# Changing a minibinder against a YdhG-like domain-containing protein

The target is a YdhG-like domain-containing protein from Mycoplasmatota.

Target sequence: MNDVDLFLTELTPEAAARLSAILAHMRANHPELRDGLYYGMPAWRIGKYDFIAFSFHAAHYTLHTLDFDFLETIRARHPKAKFGKGSYRIKYQDEPASAELPMILDDLVRRMPLR

Starting binder: MSSFSFSPPADSSEARRILIAILDERADKVRANGGVTDELIREGMEELKERFRERGFPLDPDDAEDLSLLFRMLLSDNP

The two are predicted to dock like this:
């Protein structure tokens, strides 16, 4: 059991369902990337400044990245969603936003160097 | 997918470049100190805010909080 699998066991059922789906997608579609914990968060690191990380909170989970340009493209499609400079918050009850996430992850990986 | 011409603001690309430059400089200080401290993070964030202000980039409190988290993430992994 790796560190992220152990992390899963400590989440609420709602957060665990979201992380499980993310892990399944990333392991199936990007097997060259290893999942791990990065500053206590489930993450995939492709390079020093090229990563995807998720934090989980009571009512939402958050995508973290330094691809600020890419986050702005998501903001254009989700003008009511909450963003920071390097983060995108997805409410657990926003099923369409969670359903879009596999496409977002594929796009983020594609944009990263050293693929 | 609709043909939608969308270019992210040039500020986002420059913001990433500035952040990375500061992170590289701060990594040397983290190594010299033997680890990350709240003071090293605060100093790096103040430098980032100043350089963003010089370039006319807006930085609201939510952006500053996010960037501070990113500083901790990236500097803590490279002691």
């Amino acid at each position: 059991m790796n560190d992220v699998d152990l992390f899963l066991t400590e989440l609420t059922p709602e957060a665990a369902a979201r992380l499980s789906a993310i892990l399944a997608h990333m392991r199936a579609n990007h097997p060259e990337l290893r999942d791990g914990l990065y500053y206590g968060m489930p993450a995939w690191r492709i390079g020093k400044y090229d990563f995807i990380a998720f934090s989980f909170h009571a009512a939402h989970y958050t995508l973290h990245t330094l691809d600020f340009d890419f986050l702005e493209t998501i903001r254009a499609r989700h003008p009511k969603a909450k963003f920071g400079k390097g983060s995108y918050r997805i409410k657990y009850q926003d099923e369409p936003a969670s359903a879009e996430l596999p496409m977002i992850l594929d796009d983020l990986v594609r944009r990263m160097p050293l693929r | 997918m609709s043909s939608f011409s969308f270019s992210p603001p040039a500020d986002s690309s420059e913001a990433r470049r500035i952040l990375i430059a500061i992170l590289d400089e701060r990594a040397d200080k983290v190594r010299a100190n033997g680890g990350v401290t709240d003071e090293l993070i605060r100093e790096g964030m103040e430098e980032l805010k100043e350089r963003f202000r010089e370039r006319g980039f807006p930085l609201d409190p939510d952006d500053a909080e996010d960037l501070s988290l990113l500083f901790r993430m990236l500097l803590s992994d490279n002691p």

Nothing here is measured in a lab: every structure and every effect is a computed prediction.

1. Binder R16, in helix 1, forms a salt bridge with target D50, hydrogen-bonds to the backbone of target L66 and touches target F68. Binder L67, in helix 3, meets target F68 and K85. What does R16Y+L67R do to binding strength? Result: Predicted strength falls sharply. The mutant cannot be placed reliably on the target, and neither change can be blamed alone. The starting binder remains the working design.

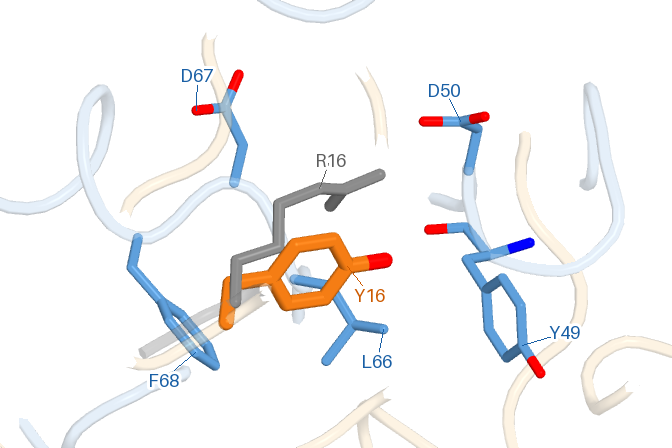
R16Y overlaid on the earlier pose, with the old side chain gray, the new one orange and target residues, including D50, L66 and F68, blue. In every panel, a dashed line is a polar contact in that particular model; only those that persist from model to model count as bonds in the text.

2. Binder P9, in helix 1, rests on target E72, and binder L74, in helix 3, on target F51 and L66. Does P9R+L74I bind more or less avidly? Result: More avidly, by prediction, and both changes enter the working design. R9 only grazes target D69, while I74 keeps the leucine's partners and adds target K48 and Y49. The branched isoleucine may fit this patch better, though its effect is not isolated.

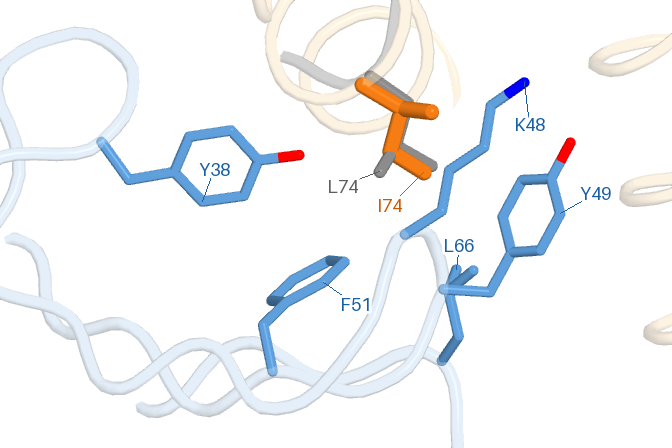
L74I among target K48, Y49, F51 and L66.

3. Binder R16 holds target D50, L66 and F68, and binder I20, a turn along, lies against target Y49. Would R16S+I20S hurt binding? Result: Yes, it is predicted to hurt. S16 keeps only target F68, S20 touches target Y49 and adds a backbone hydrogen bond, and the binder shifts. Serine is probably too short to replace arginine's polar links.

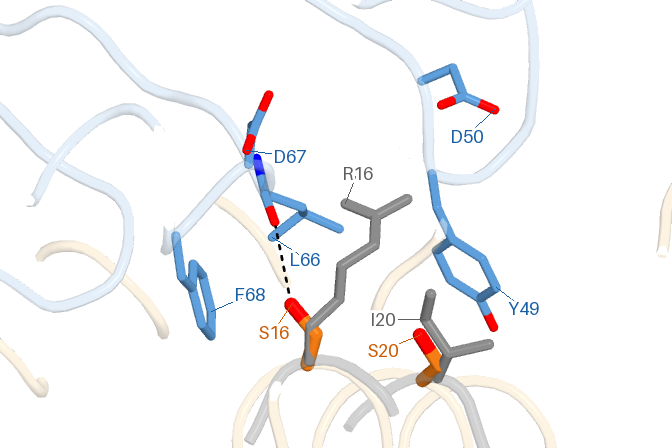
R16S+I20S near target Y49, D50, L66 and F68.

4. In the working design, binder L67 leans on target K85. Which way does binding move with L67K? Result: Steeply downward in the prediction, with no dependable bound arrangement. Placing a positive charge near the target's lysine may be the trouble, which would also fit the mutant containing L67R.

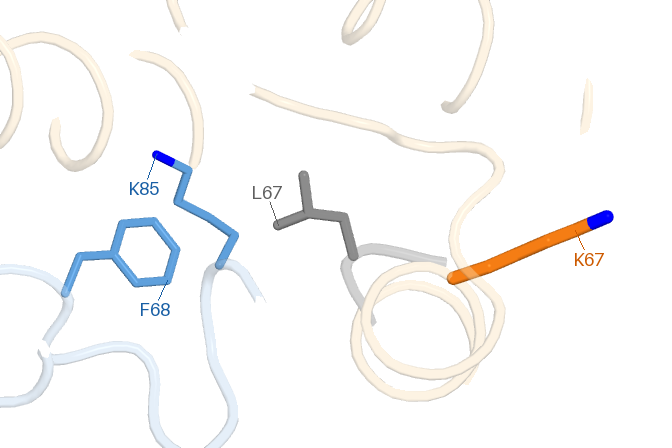
L67K overlaid on the earlier pose, beside target F68 and K85.

5. Binder P58 sits in a loop without lasting target contact, and binder R72, in helix 3, touches target Y39. How does P58E+R72K affect binding strength? Result: Predicted strength is about the same, so neither change is kept. E58 finds no steady partner, and K72 still meets target Y39, suggesting that one long, positive side chain can replace another here.

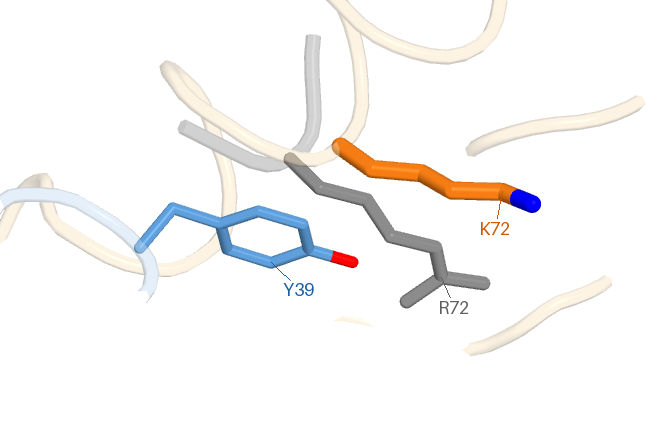
R72K beside target Y39.

6. Binder S12, in helix 1, sits against target F68 and D69. Is S12Y a more or less avid binder than the working design? Result: Less avid, as modelled. Y12 keeps both neighbours and hydrogen-bonds to target E72. These contacts do not explain the loss, though the ring may be too bulky.

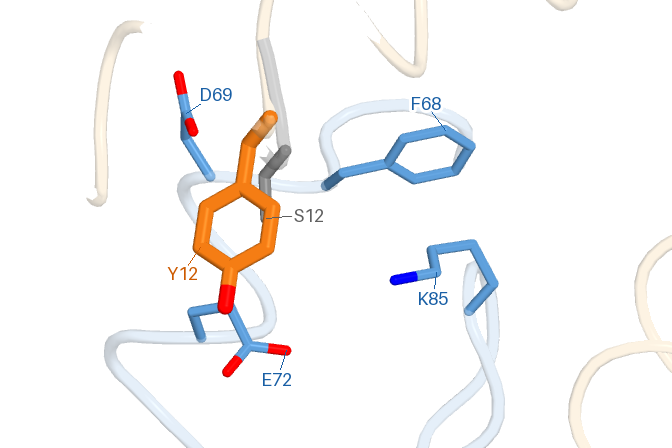
S12Y with target F68, D69 and E72.

7. Binder A15, in helix 1, touches target F68, and binder R72 touches target Y39. Would A15M+R72D weaken the binder's hold? Result: Yes, a large loss is predicted. No trustworthy pose emerges, so crowding by methionine and the charge reversal at position 72 both remain possible causes.

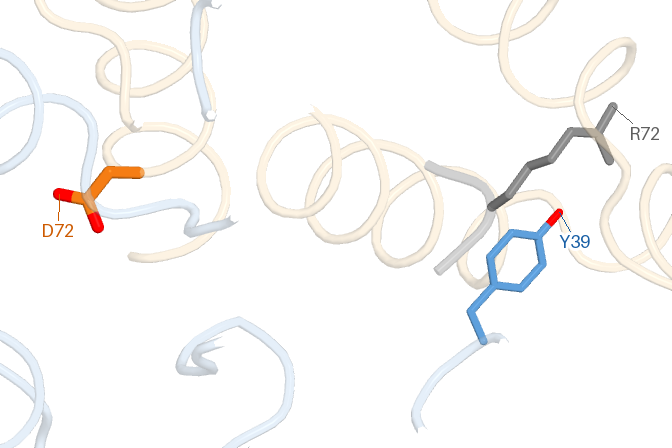
R72D overlaid on the earlier pose, next to target Y39.

8. Binder A15 offers target F68 just a methyl group. Where does A15D take binding? Result: Nowhere much; the prediction stays about flat, and alanine is retained. D15 still touches target F68 and forms a salt bridge with target K85. The cost of stripping water from the charges may cancel their attraction.

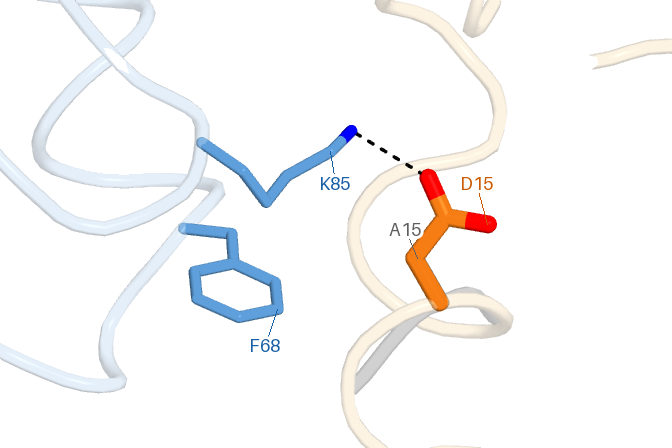
A15D with target F68 and K85.

9. Binder I20 contacts target Y49, and binder D66, in helix 3, hydrogen-bonds to target S87. What is the impact of I20T+D66Y? Result: Computed binding strength decreases. T20 stays on target Y49 and adds a backbone hydrogen bond, while Y66 lies against target H64 and S87 without the aspartate's hydrogen bond. That missing bond or the smaller, more polar residue at position 20 could be responsible.

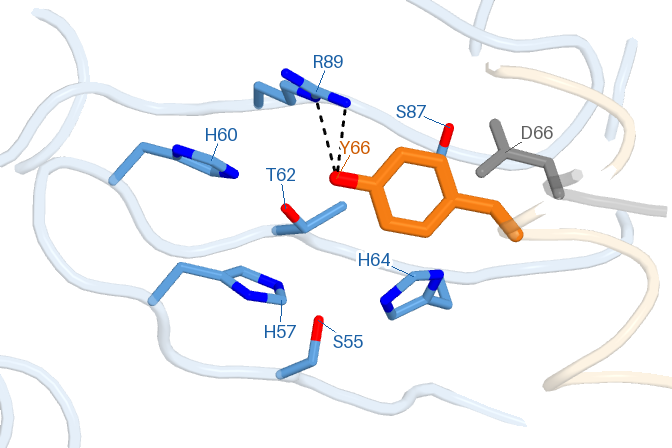
D66Y near target H64, S87 and R89.

10. Binder S12 meets target F68 and D69, and binder D63, in helix 3, hydrogen-bonds to the backbone of target K85. Does S12T+D63V bind more or less avidly? Result: Less avidly, according to the prediction. T12 reaches target E72 and hydrogen-bonds to target D69, but V63 hardly reaches target K85. Valine's side chain cannot hydrogen-bond, a plausible but unisolated cause.

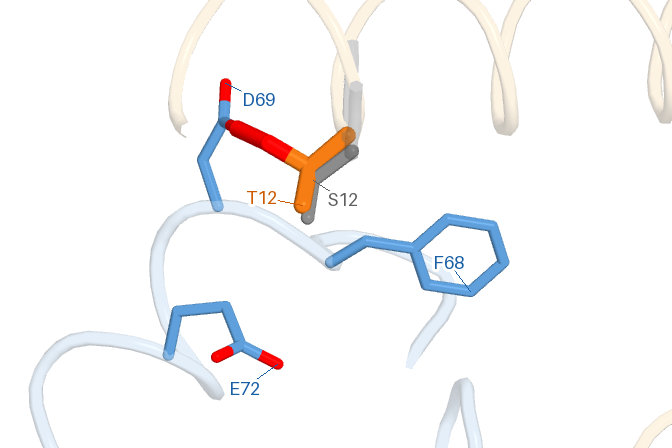
S12T beside target F68, D69 and E72.

11. Binder L19, in helix 1, touches target F68, while binder I74 spans target K48, Y49, F51 and L66. Would L19V+I74N hurt binding? Result: No real effect is predicted, and the working design stands. V19 keeps target F68, and N74 keeps only target F51. Binder L67 gains contact with target F68, but the contacts do not clearly explain this tolerance.

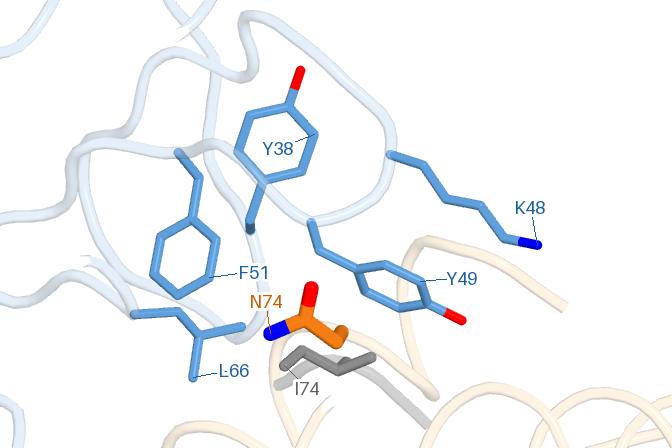
I74N among target K48, Y49, F51 and L66.

12. Binder R16 pairs with target D50, bonds to the target L66 backbone and lies along target L66 and F68. Which way does binding go with R16I? Result: Far downward, as computed. I16 retains only target F68. This lone change suggests that hydrophobic contact cannot replace arginine's reach and polar tip.

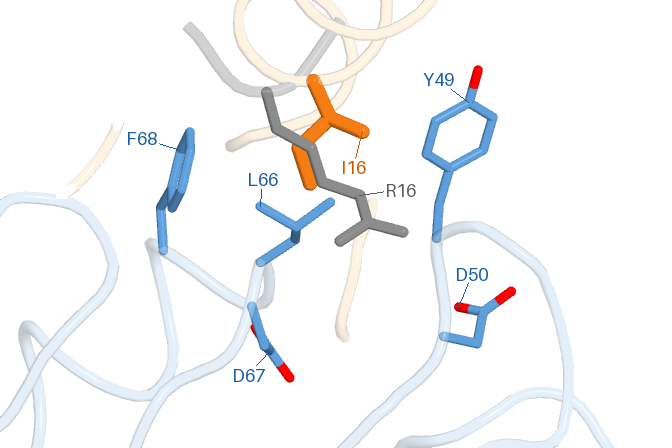
R16I near target D50, L66 and F68.

13. Binder R16 bridges to target D50 and shares target F68 with binder L19. What happens to binding strength with R16E+L19F? Result: It is predicted to decrease. Both new residues touch target L66 and F68, but E16 loses the salt bridge and sits near target D67. The binder shifts and its S12 loses contact, plausibly because the negative charges repel.

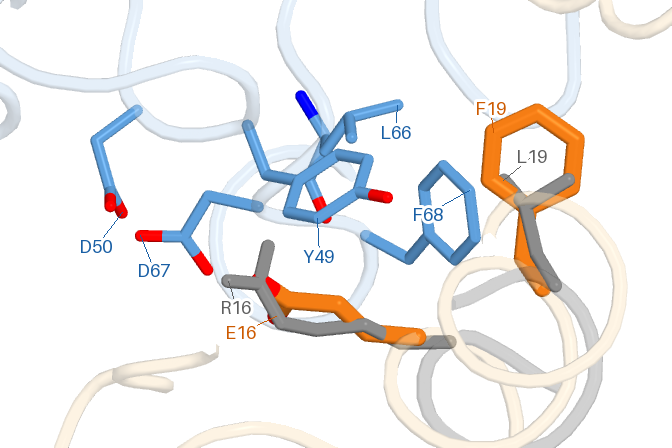
R16E+L19F with target D50, L66, D67 and F68.

14. Now binder L19 stays, and only R16, the partner of target D50, changes. Does R16E bind more or less avidly than the working design? Result: Far less avidly, by prediction. E16 again lies near the like-charged target D67, and the pose moves. The milder loss in the previous mutant suggests that F19 partly cushions this change.

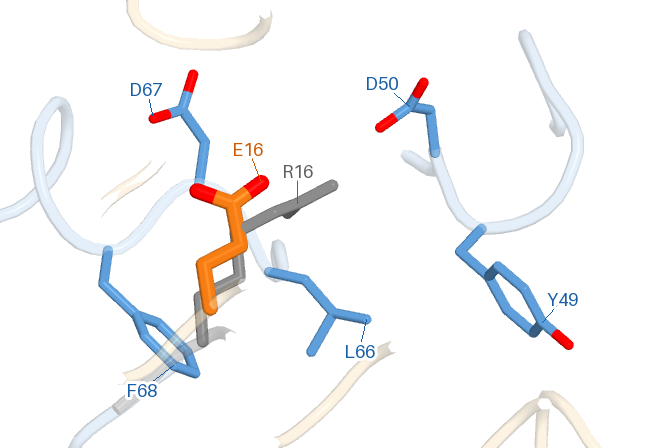
R16E with target D50, D67 and F68.

15. Binder R16 engages target D50, L66 and F68, and binder L23, further along helix 1, meets target Y49. Would R16F+L23I loosen the binder's grip? Result: Yes, weaker binding is expected. F16 covers target Y49, L66 and F68, and I23 stays on target Y49. An aromatic ring probably cannot repay the lost polar bonds, although L23I may contribute.

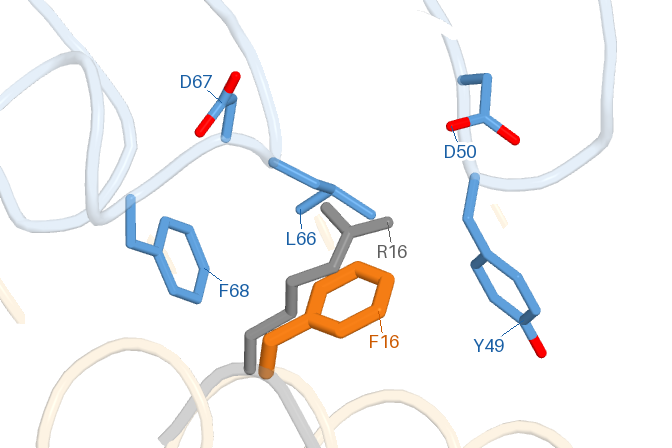
R16F near target Y49, D50, L66 and F68.

16. Binder A15 touches target F68, and binder L69, in helix 3, touches target Y39. In which direction does A15E+L69N move binding? Result: Downward, as modelled. E15 forms a salt bridge with target K85, but N69 has no stable partner, and binder L70 and I74 let go of target L66. Lost hydrophobic packing may outweigh a bridge that also brings no gain in A15D.

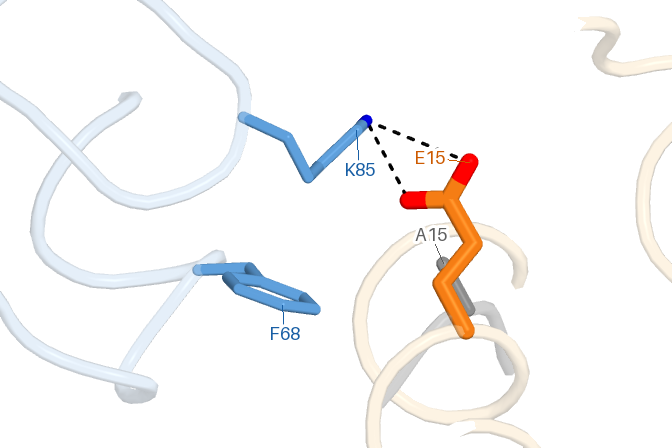
A15E beside target F68 and K85.

17. Binder S12 is a small, polar neighbour of target F68 and D69. How does S12L affect binding strength? Result: Predicted strength increases, and S12L joins the working design. L12 adds target E72, while binder F52, F57 and L59 replace binder L67 against target K85. Tyrosine and threonine reach the same target residues from position 12, so the benefit may lie in leucine's nonpolar, flexible shape.

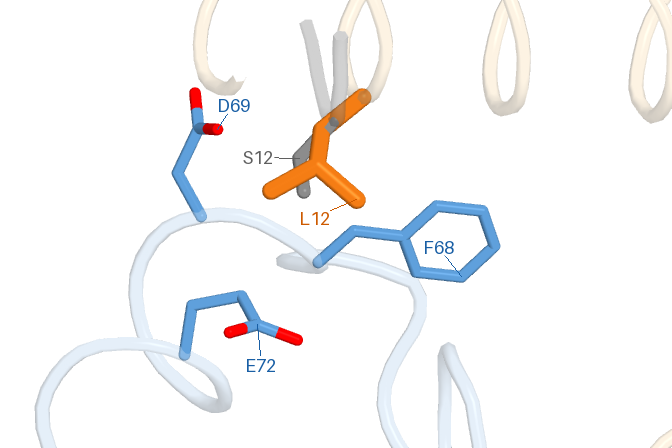
S12L with target F68, D69 and E72.

18. Binder L70, in helix 3, now rests on target F51 and H64, and binder N78, in the tail, just brushes target K48. Does L70M+N78F bind more or less avidly? Result: More avidly, as computed, and both changes are kept. M70 adds target M41, and F78 lies against target R45 and K48. Flexible methionine may fill its site better, and the ring may suit those long, positive side chains, but the credit cannot be divided.

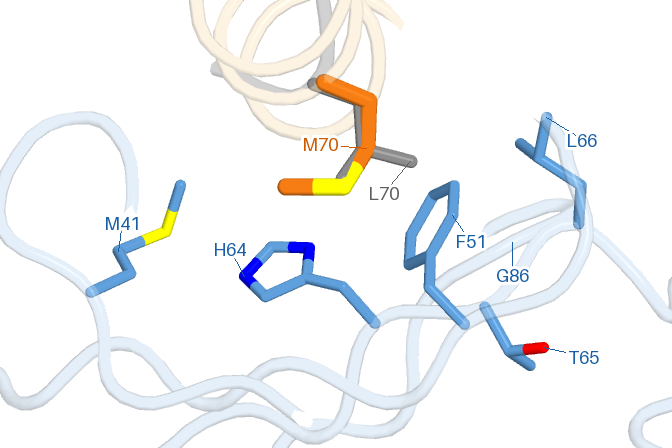
L70M among target M41, F51 and H64.

The best design overall carries P9R+S12L+L70M+I74 in place of L74+N78F, or in short P9R+S12L+L70M+L74I+N78F. It is predicted to bind far better than the start, with a confidently modelled interface.

Final sequence: MSSFSFSPRADLSEARRILIAILDERADKVRANGGVTDELIREGMEELKERFRERGFPLDPDDAEDLSLMFRMILSDFP

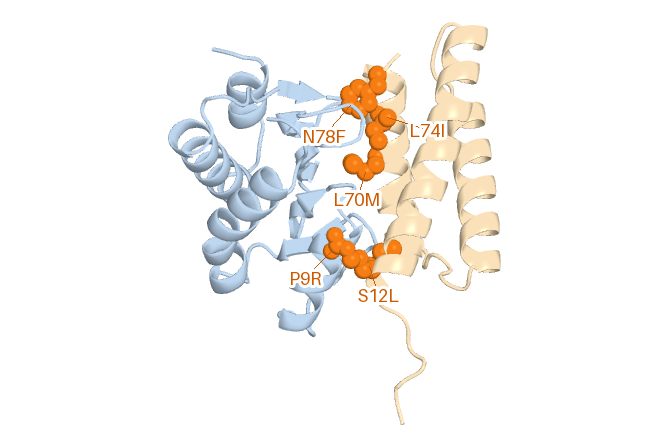
The final complex, with the target pale blue, the binder pale orange and side chains that differ from the start as orange spheres.

For this target, the predictions favor arginine at binder position 16, reaching target D50 and the target L66 backbone; every mutant that replaces it fares worse. Around it in helix 1, they favor leucine at position 12 against target F68, D69 and E72. The best design also keeps hydrophobic I20 and L23 on target Y49, and D24 paired with target K48.

Along helix 3 and the tail, the favored design sets nonpolar L69, M70, M73 and I74 against the target patch of Y38, Y39, M41, Y49 and F51, with binder F78 on target R45 and K48. Acidic binder residues, including D62, D63 and D66, face target K82, K85, S87 and R89.

The predictions argue against lysine at binder position 67, tyrosine at 12 and a negative charge at 16. Less certainly, because the changes come in pairs, they discourage removing the acids at 63 and 66 or the leucine at 69. An extra salt bridge from position 15 to target K85 brings no predicted gain.